Computed sequence changes in a 73-residue minibinder against an Acinetobacter phasin domain-containing protein

Target, phasin domain-containing protein from Acinetobacter (possibly one domain of it): MGAQMKVEAKTYNAGDLADAYSEMLERNESIGYMLQVLQNEITLLPKLTGLDEIYFQSITRCFGVIEQLSYDNMQRMASSAEKFEEQFKKGYKALK
Starting binder: MDEAVKRAVRSYQESSGRLASILDELDELVAEMYRRVPGDPSLEKGVRLVRSMKRNVDEEQEILAELAAALEP

Modelled complex:
């Protein structure tokens, strides 16, 4: 049933929106975790491999940007989730 | 409220696009390091981690595109 064409589903209730934002929150949390693991993995690489320091400067900049973007997304998602939950309650009442 | 939700979705699309760009840059950096030190287990893991992060952003962008389409028309 969930196979194919998505084009037909133009209606999103507040519950569908809450579910979508919950999945996006989970994905941002997973990115943050994977970034932390990557940081731990490459911390000793300059000593072990002789790689140029410039790679680690660039990577550190990327880490900072990724962390900031992930934090900003989570803040917005939390605010939106509260609004979607309230809309869901109103929509559910209206249908009854 | 619909307008606030639409604005939020657009803001997320912009932020997710920036995240995708930075992950592409990180991907190139880790891949270049791996070419210089082939077989290094930390760099192999790093390549896989960046790939997984990019996959998560791709799926997030798909959700956002569906939301935008559902809310804009």
């Amino acid at each position: 049933m969930g196979a194919q064409m998505k084009v037909e589903a133009k209606t999103y209730n507040a519950g569908d929106l809450a579910d979508a934002y919950s999945e996006m929150l989970e994905r941002n949390e997973s990115i943050g975790y994977m970034l932390q693991v990557l940081q731990n993995e490459i911390t000793l690489l300059p000593k072990l491999t002789g790689l140029d320091e410039i790679y680690f400067q660039s990577i550190t900049r990327c880490f900072g940007v990724i962390e900031q973007l992930s934090y900003d997304n989570m803040q917005r998602m939390a605010s939106s989730a509260e609004k979607f939950e309230e809309q869901f309650k109103k929509g559910y009442k209206a249908l009854k | 409220m619909d307008e606030a939700v639409k604005r939020a979705v657009r803001s997320y699309q912009e932020s997710s696009g920036r995240l995708a760009s930075i992950l592409d840059e990180l991907d190139e950096l880790v891949a270049e390091m791996y070419r210089r030190v082939p077989g290094d287990p930390s760099l192999e893991k790093g390549v896989r981690l960046v790939r997984s992060m990019k996959r998560n952003v791709d799926e997030e962008q798909e959700i956002l595109a569906e939301l935008a389409a559902a809310l804009e028309p």

Phasins are best known as proteins that coat the surface of bacterial polyhydroxyalkanoate storage granules. The site on this target was mostly helical. Its greasy part included target residues Met34, Leu38, Ile59, Cys62, Phe63, Ile66 and Leu69, and it was bordered by charged and polar residues such as Arg27, Glu41, Arg61, Asp72 and Arg76. Tyr12 and Leu51 lay in target loops. The binder placed two helices on this surface. In helix 1, binder residues Leu19, Ile22, Leu26 and Met33 covered the greasy part, while binder Glu25 paired with target Arg61. In helix 2, binder Leu49 and Met53 packed around target Met34, and binder Lys45 paired with target Glu41. Structures and outcomes alike were computed: the effect of each sequence change was read from a structure prediction model, and nothing was measured. Each round was compared with the best design so far, called the reference.

The first round combined V9I/G46L/L67Y. If tested, this variant should come out behind the reference, which was therefore kept. Binder position 67, in helix 2, exchanged a leucine on target Tyr12 and Ala20 for a tyrosine on target Leu17 and Ala20. Leu46 gained contact with target Leu38, while Ile9 still only grazed target Tyr21. The bulkier tyrosine may have fitted less well near target Tyr12, but the three edits were not separated.

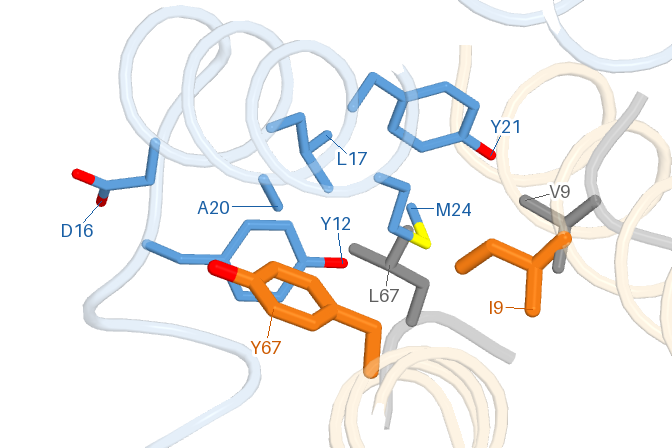
Binder edits L67Y and V9I, near target residues Tyr12, Leu17, Ala20 and Tyr21, with the old side chains gray, the new ones orange and the target's residues blue. The close-ups each come from a single predicted structure, whose polar contacts are dashed; the discussion ignores those that don't recur across predictions.

The next round paired L19F/L26Y in helix 1. The sequence containing both edits was predicted to bind the target far more loosely, and the reference stood. Before the change, binder Leu19 packed on target Ile66 and Leu69, and binder Leu26 sat among target Leu38, Ile59, Cys62 and Phe63. The model found no reliable placement for the altered binder, so there were no new contacts from which to explain the loss.

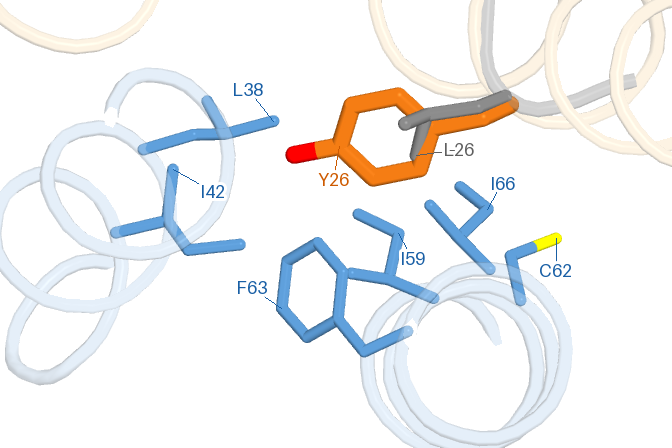
Binder edit L26Y, laid onto the earlier design's pose, near target residues Leu38, Ile59, Cys62 and Phe63.

M33Q/R36S followed, near the end of helix 1. The thing to know about this pair is that it was predicted to weaken the interaction with the target severely; the reference did not change. Binder Met33 had touched target Leu51, Tyr55, Phe56 and Ile59, whereas Gln33 kept only Tyr55. Ser36 lost the contact and hydrogen bond that Arg36 had made with target Tyr55. A polar glutamine probably suited this greasy patch poorly, though the short serine may have contributed as much.

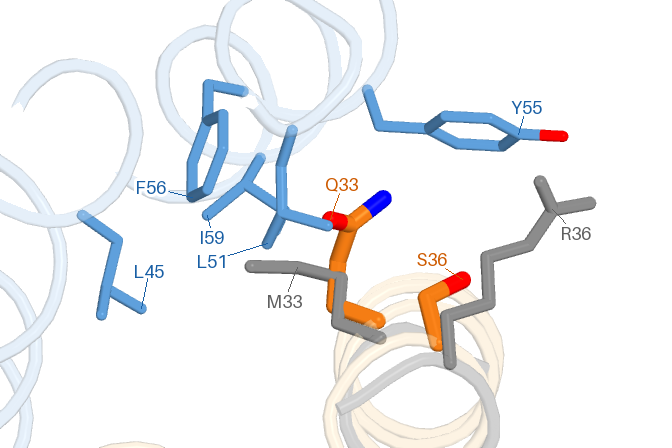
Binder edits M33Q and R36S, near target residues Leu51, Tyr55, Phe56 and Ile59.

L26F/V50I/E59Q was the next combination. If tested, it should come out far behind the reference, which was retained. Binder Leu26 had been packed among target Leu38, Ile59, Cys62 and Phe63. In helix 2, binder Val50 lay at the edge of target Leu38, and binder Glu59 formed a salt bridge with target Arg27 despite having target Glu23 nearby. The variant had no dependable pose, so the contacts could not show which edit mattered.

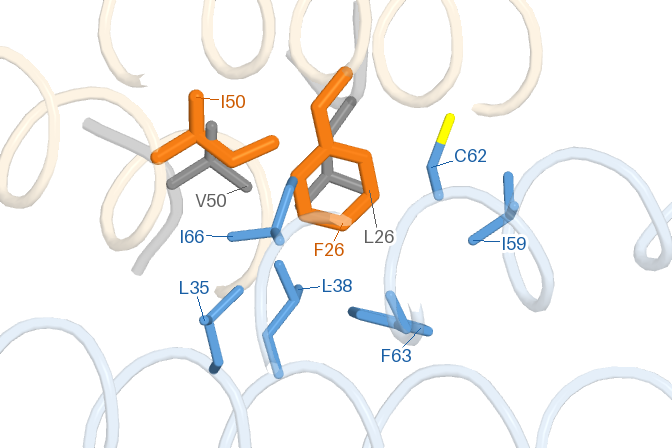
Binder edits L26F and V50I, near target residues Leu38, Ile59, Cys62 and Phe63.

E32M/R36V returned to the end of helix 1. The sequence containing these edits was predicted to bind the target much more loosely, and the reference remained in place. Met32 still packed on target Tyr55, as Glu32 had. Val36 kept target Leu51 but lost both the packing and the hydrogen bond to target Tyr55. Valine is short and cannot form a side-chain hydrogen bond, which may account for part of the drop.

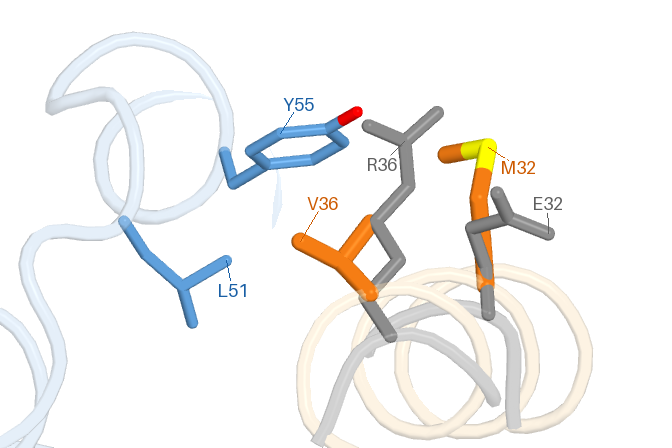
Binder edits R36V and E32M, near target residues Leu51 and Tyr55.

In the following round the edits were L19V/R36Y/K45N. The thing to know about this set is that it was predicted to weaken the interaction with the target by a wide margin, leaving the reference as before. The residues replaced were binder Leu19 on target Ile66 and Leu69, binder Arg36 on target Leu51 and Tyr55, and binder Lys45 in its salt bridge with target Glu41. No trustworthy pose emerged, and the loss could not be assigned to any one of them.

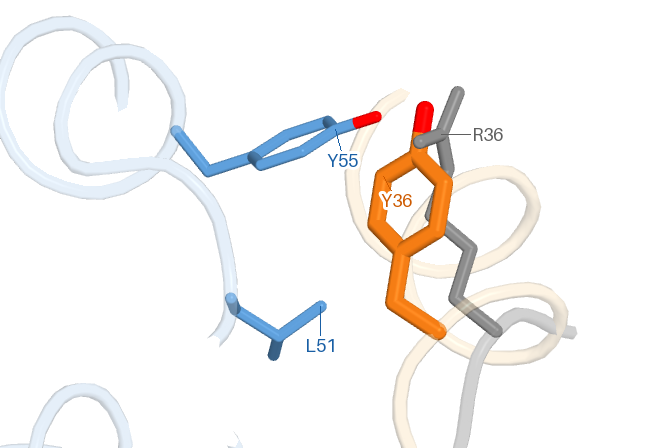
Binder edit R36Y, laid onto the earlier design's pose, near target residues Leu51 and Tyr55.

R36K/E66D made two conservative replacements, one in each helix. If tested, the pair should come out level with the reference, which was not replaced. Lys36 still packed on target Leu51 and Tyr55, although the hydrogen bond to Tyr55 was gone. Asp66, one carbon shorter than glutamate, lost its hydrogen bond to target Tyr12 and only skimmed that residue. Keeping a long, positively charged side chain at position 36 may have been enough to hold the prediction steady.

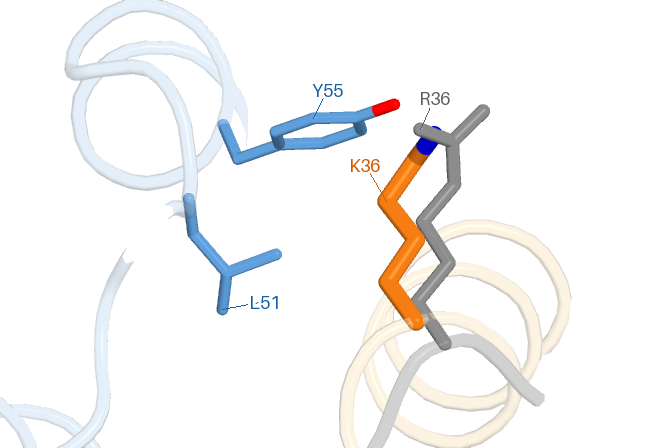
Binder edit R36K, near target residues Leu51 and Tyr55.

The next edits were M33L/E60D. The sequence containing them was predicted to bind the target more tightly, and it became the new reference. Leu33 kept target Tyr55, Phe56 and Ile59 while giving up Leu51. In helix 2, Asp60 kept target Met24 and the hydrogen bond to target Asn28, and added a salt bridge with target Arg27. That new charge pairing may have helped, but the round did not separate it from the methionine-to-leucine change.

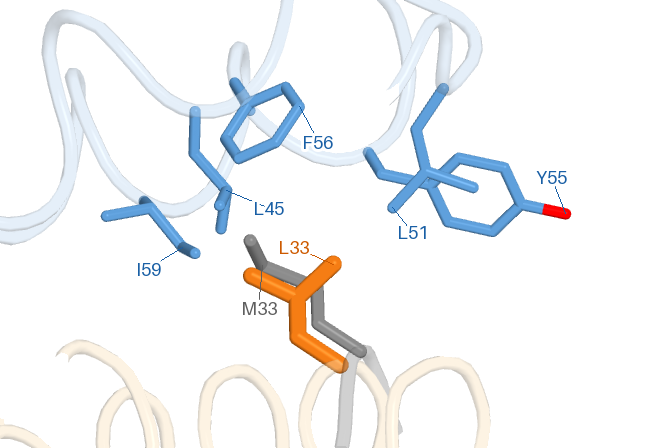
Binder edit M33L, near target residues Leu51, Tyr55, Phe56 and Ile59.

Against this new reference, L19P/N56E was examined. The thing to know about the pair is that it was predicted to weaken the interaction with the target drastically; the reference carried on unaltered. Binder Leu19 had packed on target Ile66 and Leu69, and binder Asn56 had packed on target Arg27 and Ile31 with a hydrogen bond to the Arg27 backbone. The variant could not be placed with confidence. Proline commonly disrupts helices, which is a plausible but unproven cause.

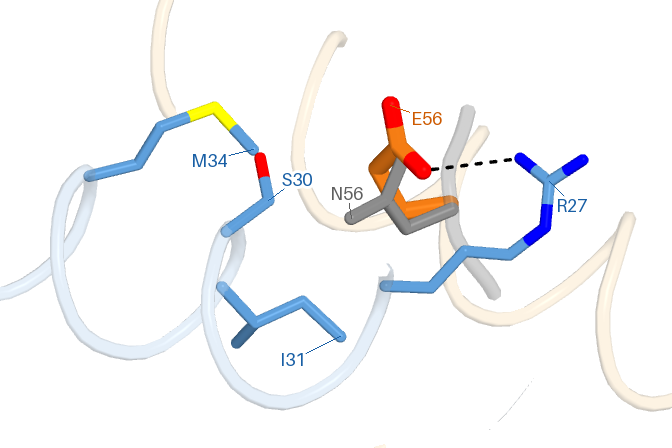
Binder edit N56E, near target residues Arg27 and Ile31.

L33V/A70W changed one position in each helix. If tested, this variant should come out level with the reference, and it was not adopted. Val33 reached only target Phe56, losing the contacts that Leu33 had with target Tyr55 and Ile59. Trp70 kept target Tyr12 and added target Thr11. The larger aromatic surface may have offset what the smaller valine gave up, but the two effects were not measured apart.

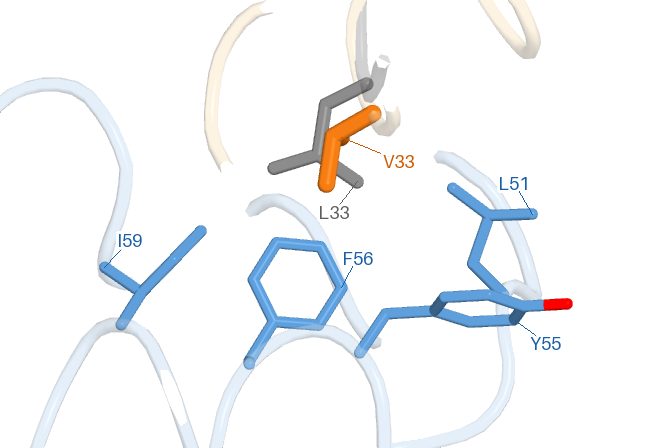
Binder edit L33V, near target residues Tyr55, Phe56 and Ile59.

S15R/I22V came next, both in helix 1. The sequence containing these edits was predicted to bind the target more tightly, so it took over as the reference. Ser15 had formed a hydrogen bond with target Asn73; Arg15 instead formed a salt bridge with target Asp72 and packed on target Arg76, despite their like charges. Val22 kept all of isoleucine's contacts, with target Cys62, Val65 and Ile66. The salt bridge is a reasonable explanation, though not an isolated one.

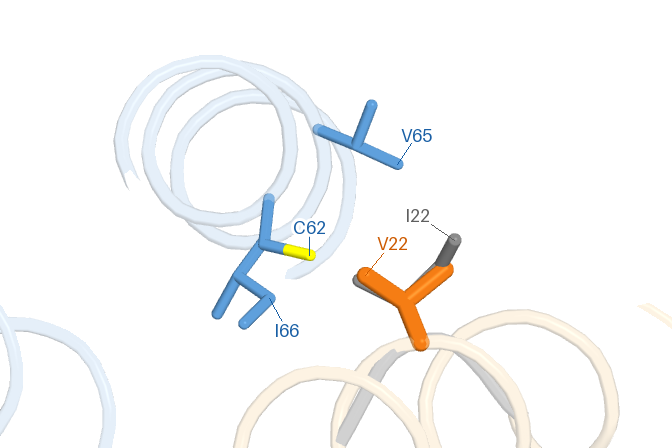
Binder edit I22V, near target residues Cys62, Val65 and Ile66.

The following round carried A8G/L67M/P73Q. The thing to know about this set is that it was predicted to strengthen the interaction with the target, and the design became the reference. Met67 packed on target Tyr12, Ala20 and Tyr21, where Leu67 had reached only Tyr12. Gly8 and Gln73 came no closer than the margins of target Tyr21 and Lys10. The longer, flexible methionine was the most visible gain, but the other two edits could not be excluded.

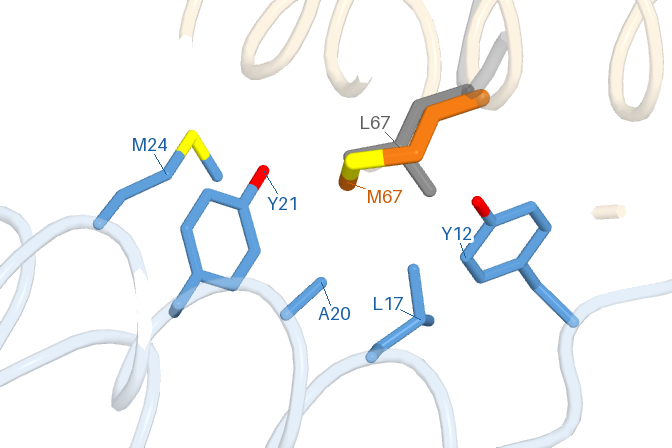
Binder edit L67M, near target residues Tyr12, Ala20 and Tyr21.

D40A/D60L removed two acidic side chains. If tested, the variant should come out behind the reference, which was held. Leu60 packed on target Met24 and Met77 but lost the salt bridge with target Arg27 and the hydrogen bond to target Asn28. Ala40 gave up a marginal contact with target Leu45. A greasy side chain cannot replace those polar interactions, which probably explains some of the decline.

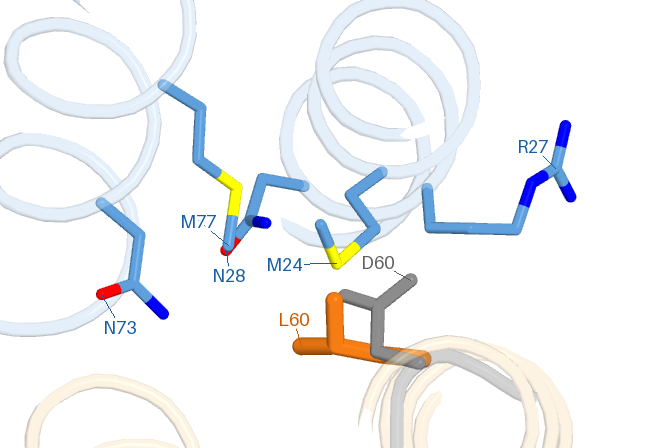
Binder edit D60L, near target residues Met24, Arg27, Asn28 and Met77.

V37L/V57A altered the loop between the helices and a position in helix 2. The sequence containing both edits was predicted to bind the target with unchanged tightness, and the reference was kept. Leu37 packed on target Thr49 just as Val37 had, and Ala57 stayed at the edge of target Ile31, as Val57 had. With both local contacts so similar, a level result was unsurprising.

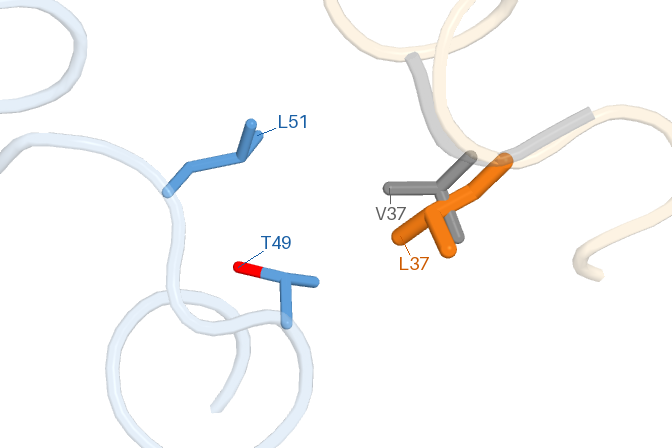
Binder edit V37L, near target residues Thr49 and Leu51.

L19G/L49F/E59R was then tried. The thing to know about this combination is that it was predicted to weaken the interaction with the target very strongly, so the reference was undisturbed. Gly19 merely grazed target Leu69, and Phe49 kept target Val37 but lost Met34 and Leu38. Arg59 faced target Arg27, a like charge. Lost greasy contact and charge repulsion could both have contributed, and nothing in the round ranked them.

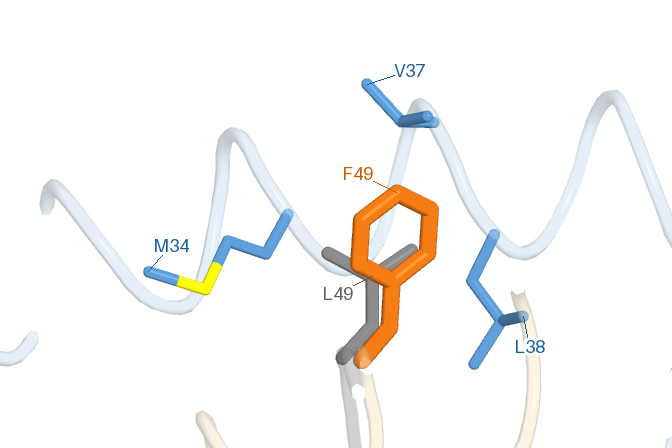
Binder edit L49F, near target residues Met34, Val37 and Leu38.

Y12F/N56L exchanged two polar side chains for greasier ones. If tested, it should come out level with the reference, which again stayed. Phe12 still packed on target Tyr21, Arg76 and Met77, but lost its hydrogen bonds to target Ser80 and to the backbone of Arg76 and Met77. Leu56 lost a hydrogen bond to the Arg27 backbone while adding packing on target Ser30 and Met34. The added packing may have balanced the lost polar contacts.

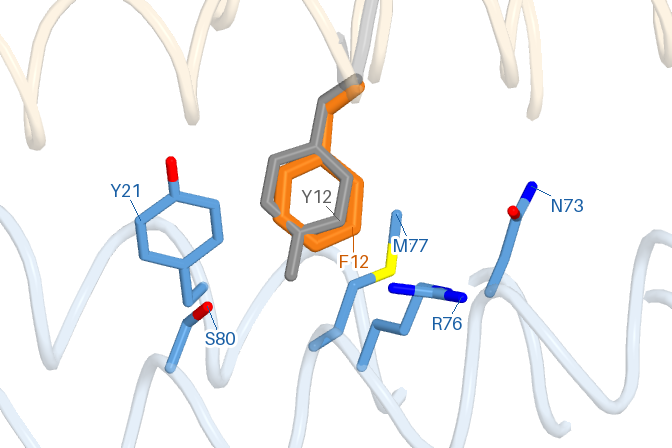
Binder edit Y12F, near target residues Tyr21, Arg76, Met77 and Ser80.

V37L/N56L placed the same leucine at position 56 beside a loop edit. The sequence containing this pair was predicted to bind the target with unchanged tightness, and the reference was not updated. Leu56 again packed on target Arg27, Ser30, Ile31 and Met34 without the hydrogen bond. Leu37 touched target Thr49 and Leu51. Here too, broader greasy contact may have compensated for the missing polar one.

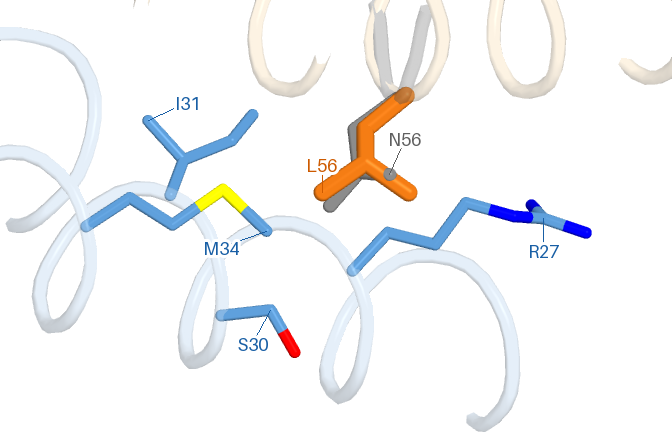
Binder edit N56L, near target residues Arg27, Ser30, Ile31 and Met34.

D40N/D60Q substituted neutral amides for two aspartates. The thing to know about the pair is that it was predicted to leave the interaction with the target alone, and the reference was retained. Gln60 lost the salt bridge with target Arg27 but still packed on it and on target Met24, with a hydrogen bond to the Met24 backbone. Asn40 remained peripheral, near target Leu45 and Thr49. A polar side chain at position 60 may therefore suffice without a charge.

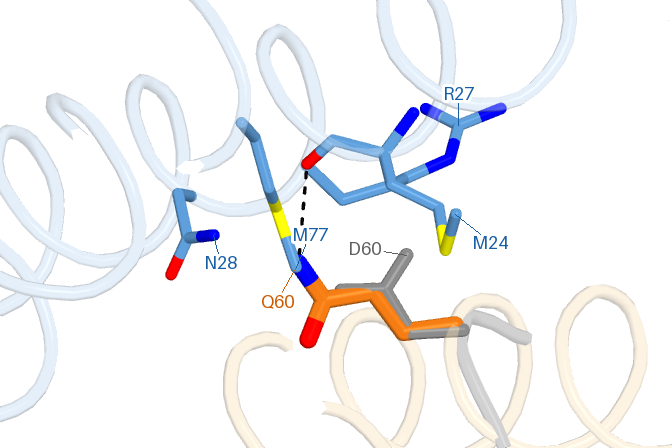
Binder edit D60Q, near target residues Met24, Arg27 and Asn28.

The best design overall was the reference set by A8G/L67M/P73Q, which also carried S15R/I22V and M33L/E60D. It was predicted to bind far better than the starting binder, and its modelled interface was confident.

Final binder: MDEAVKRGVRSYQERSGRLASVLDELDELVAELYRRVPGDPSLEKGVRLVRSMKRNVDEDQEILAEMAAALEQ

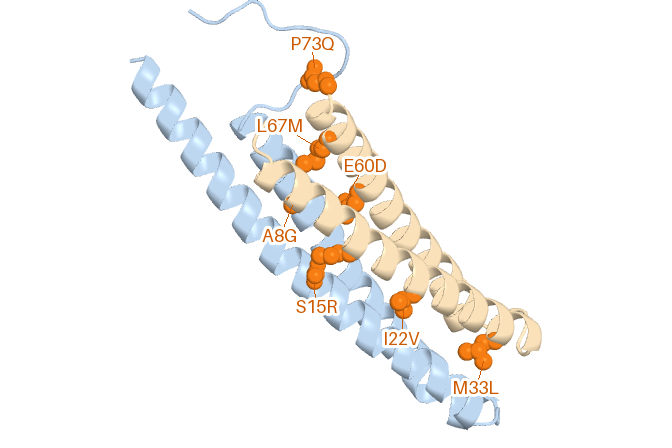
The whole final complex, with the target pale blue, the binder pale orange and the side chains that differ from the start shown as orange spheres.

Taken together, the predictions favored a binder that keeps a greasy face on helix 1. Leu19 and Leu26 covered target Ile59, Cys62, Phe63 and Ile66, and every set of edits that touched either one fell far behind, although neither was ever changed alone. Position 22 accepted valine. Position 33 suited leucine, with valine level in company; glutamine there appeared only in a much weaker pair. At position 36, a long basic side chain near target Tyr55 looked safest, since lysine held level while serine, valine and tyrosine all occurred in failing combinations.

On helix 2, the predictions favored leucine at 49 against target Met34, Val37 and Leu38, and methionine at 67 near target Tyr12, Ala20 and Tyr21, rather than tyrosine. Position 60 seemed to want a polar side chain near target Arg27 and Asn28: aspartate was in the best design, glutamine was level and leucine came with a loss. Position 56 tolerated asparagine or leucine. Charges were best matched to the target, as with Arg15 facing target Asp72, Glu25 facing Arg61 and Lys45 facing Glu41. The changes to avoid were proline or glycine at 19, aromatic residues at 26, and arginine at 59 opposite target Arg27. Because most of these edits were made together, these remain modelled preferences, not proven rules.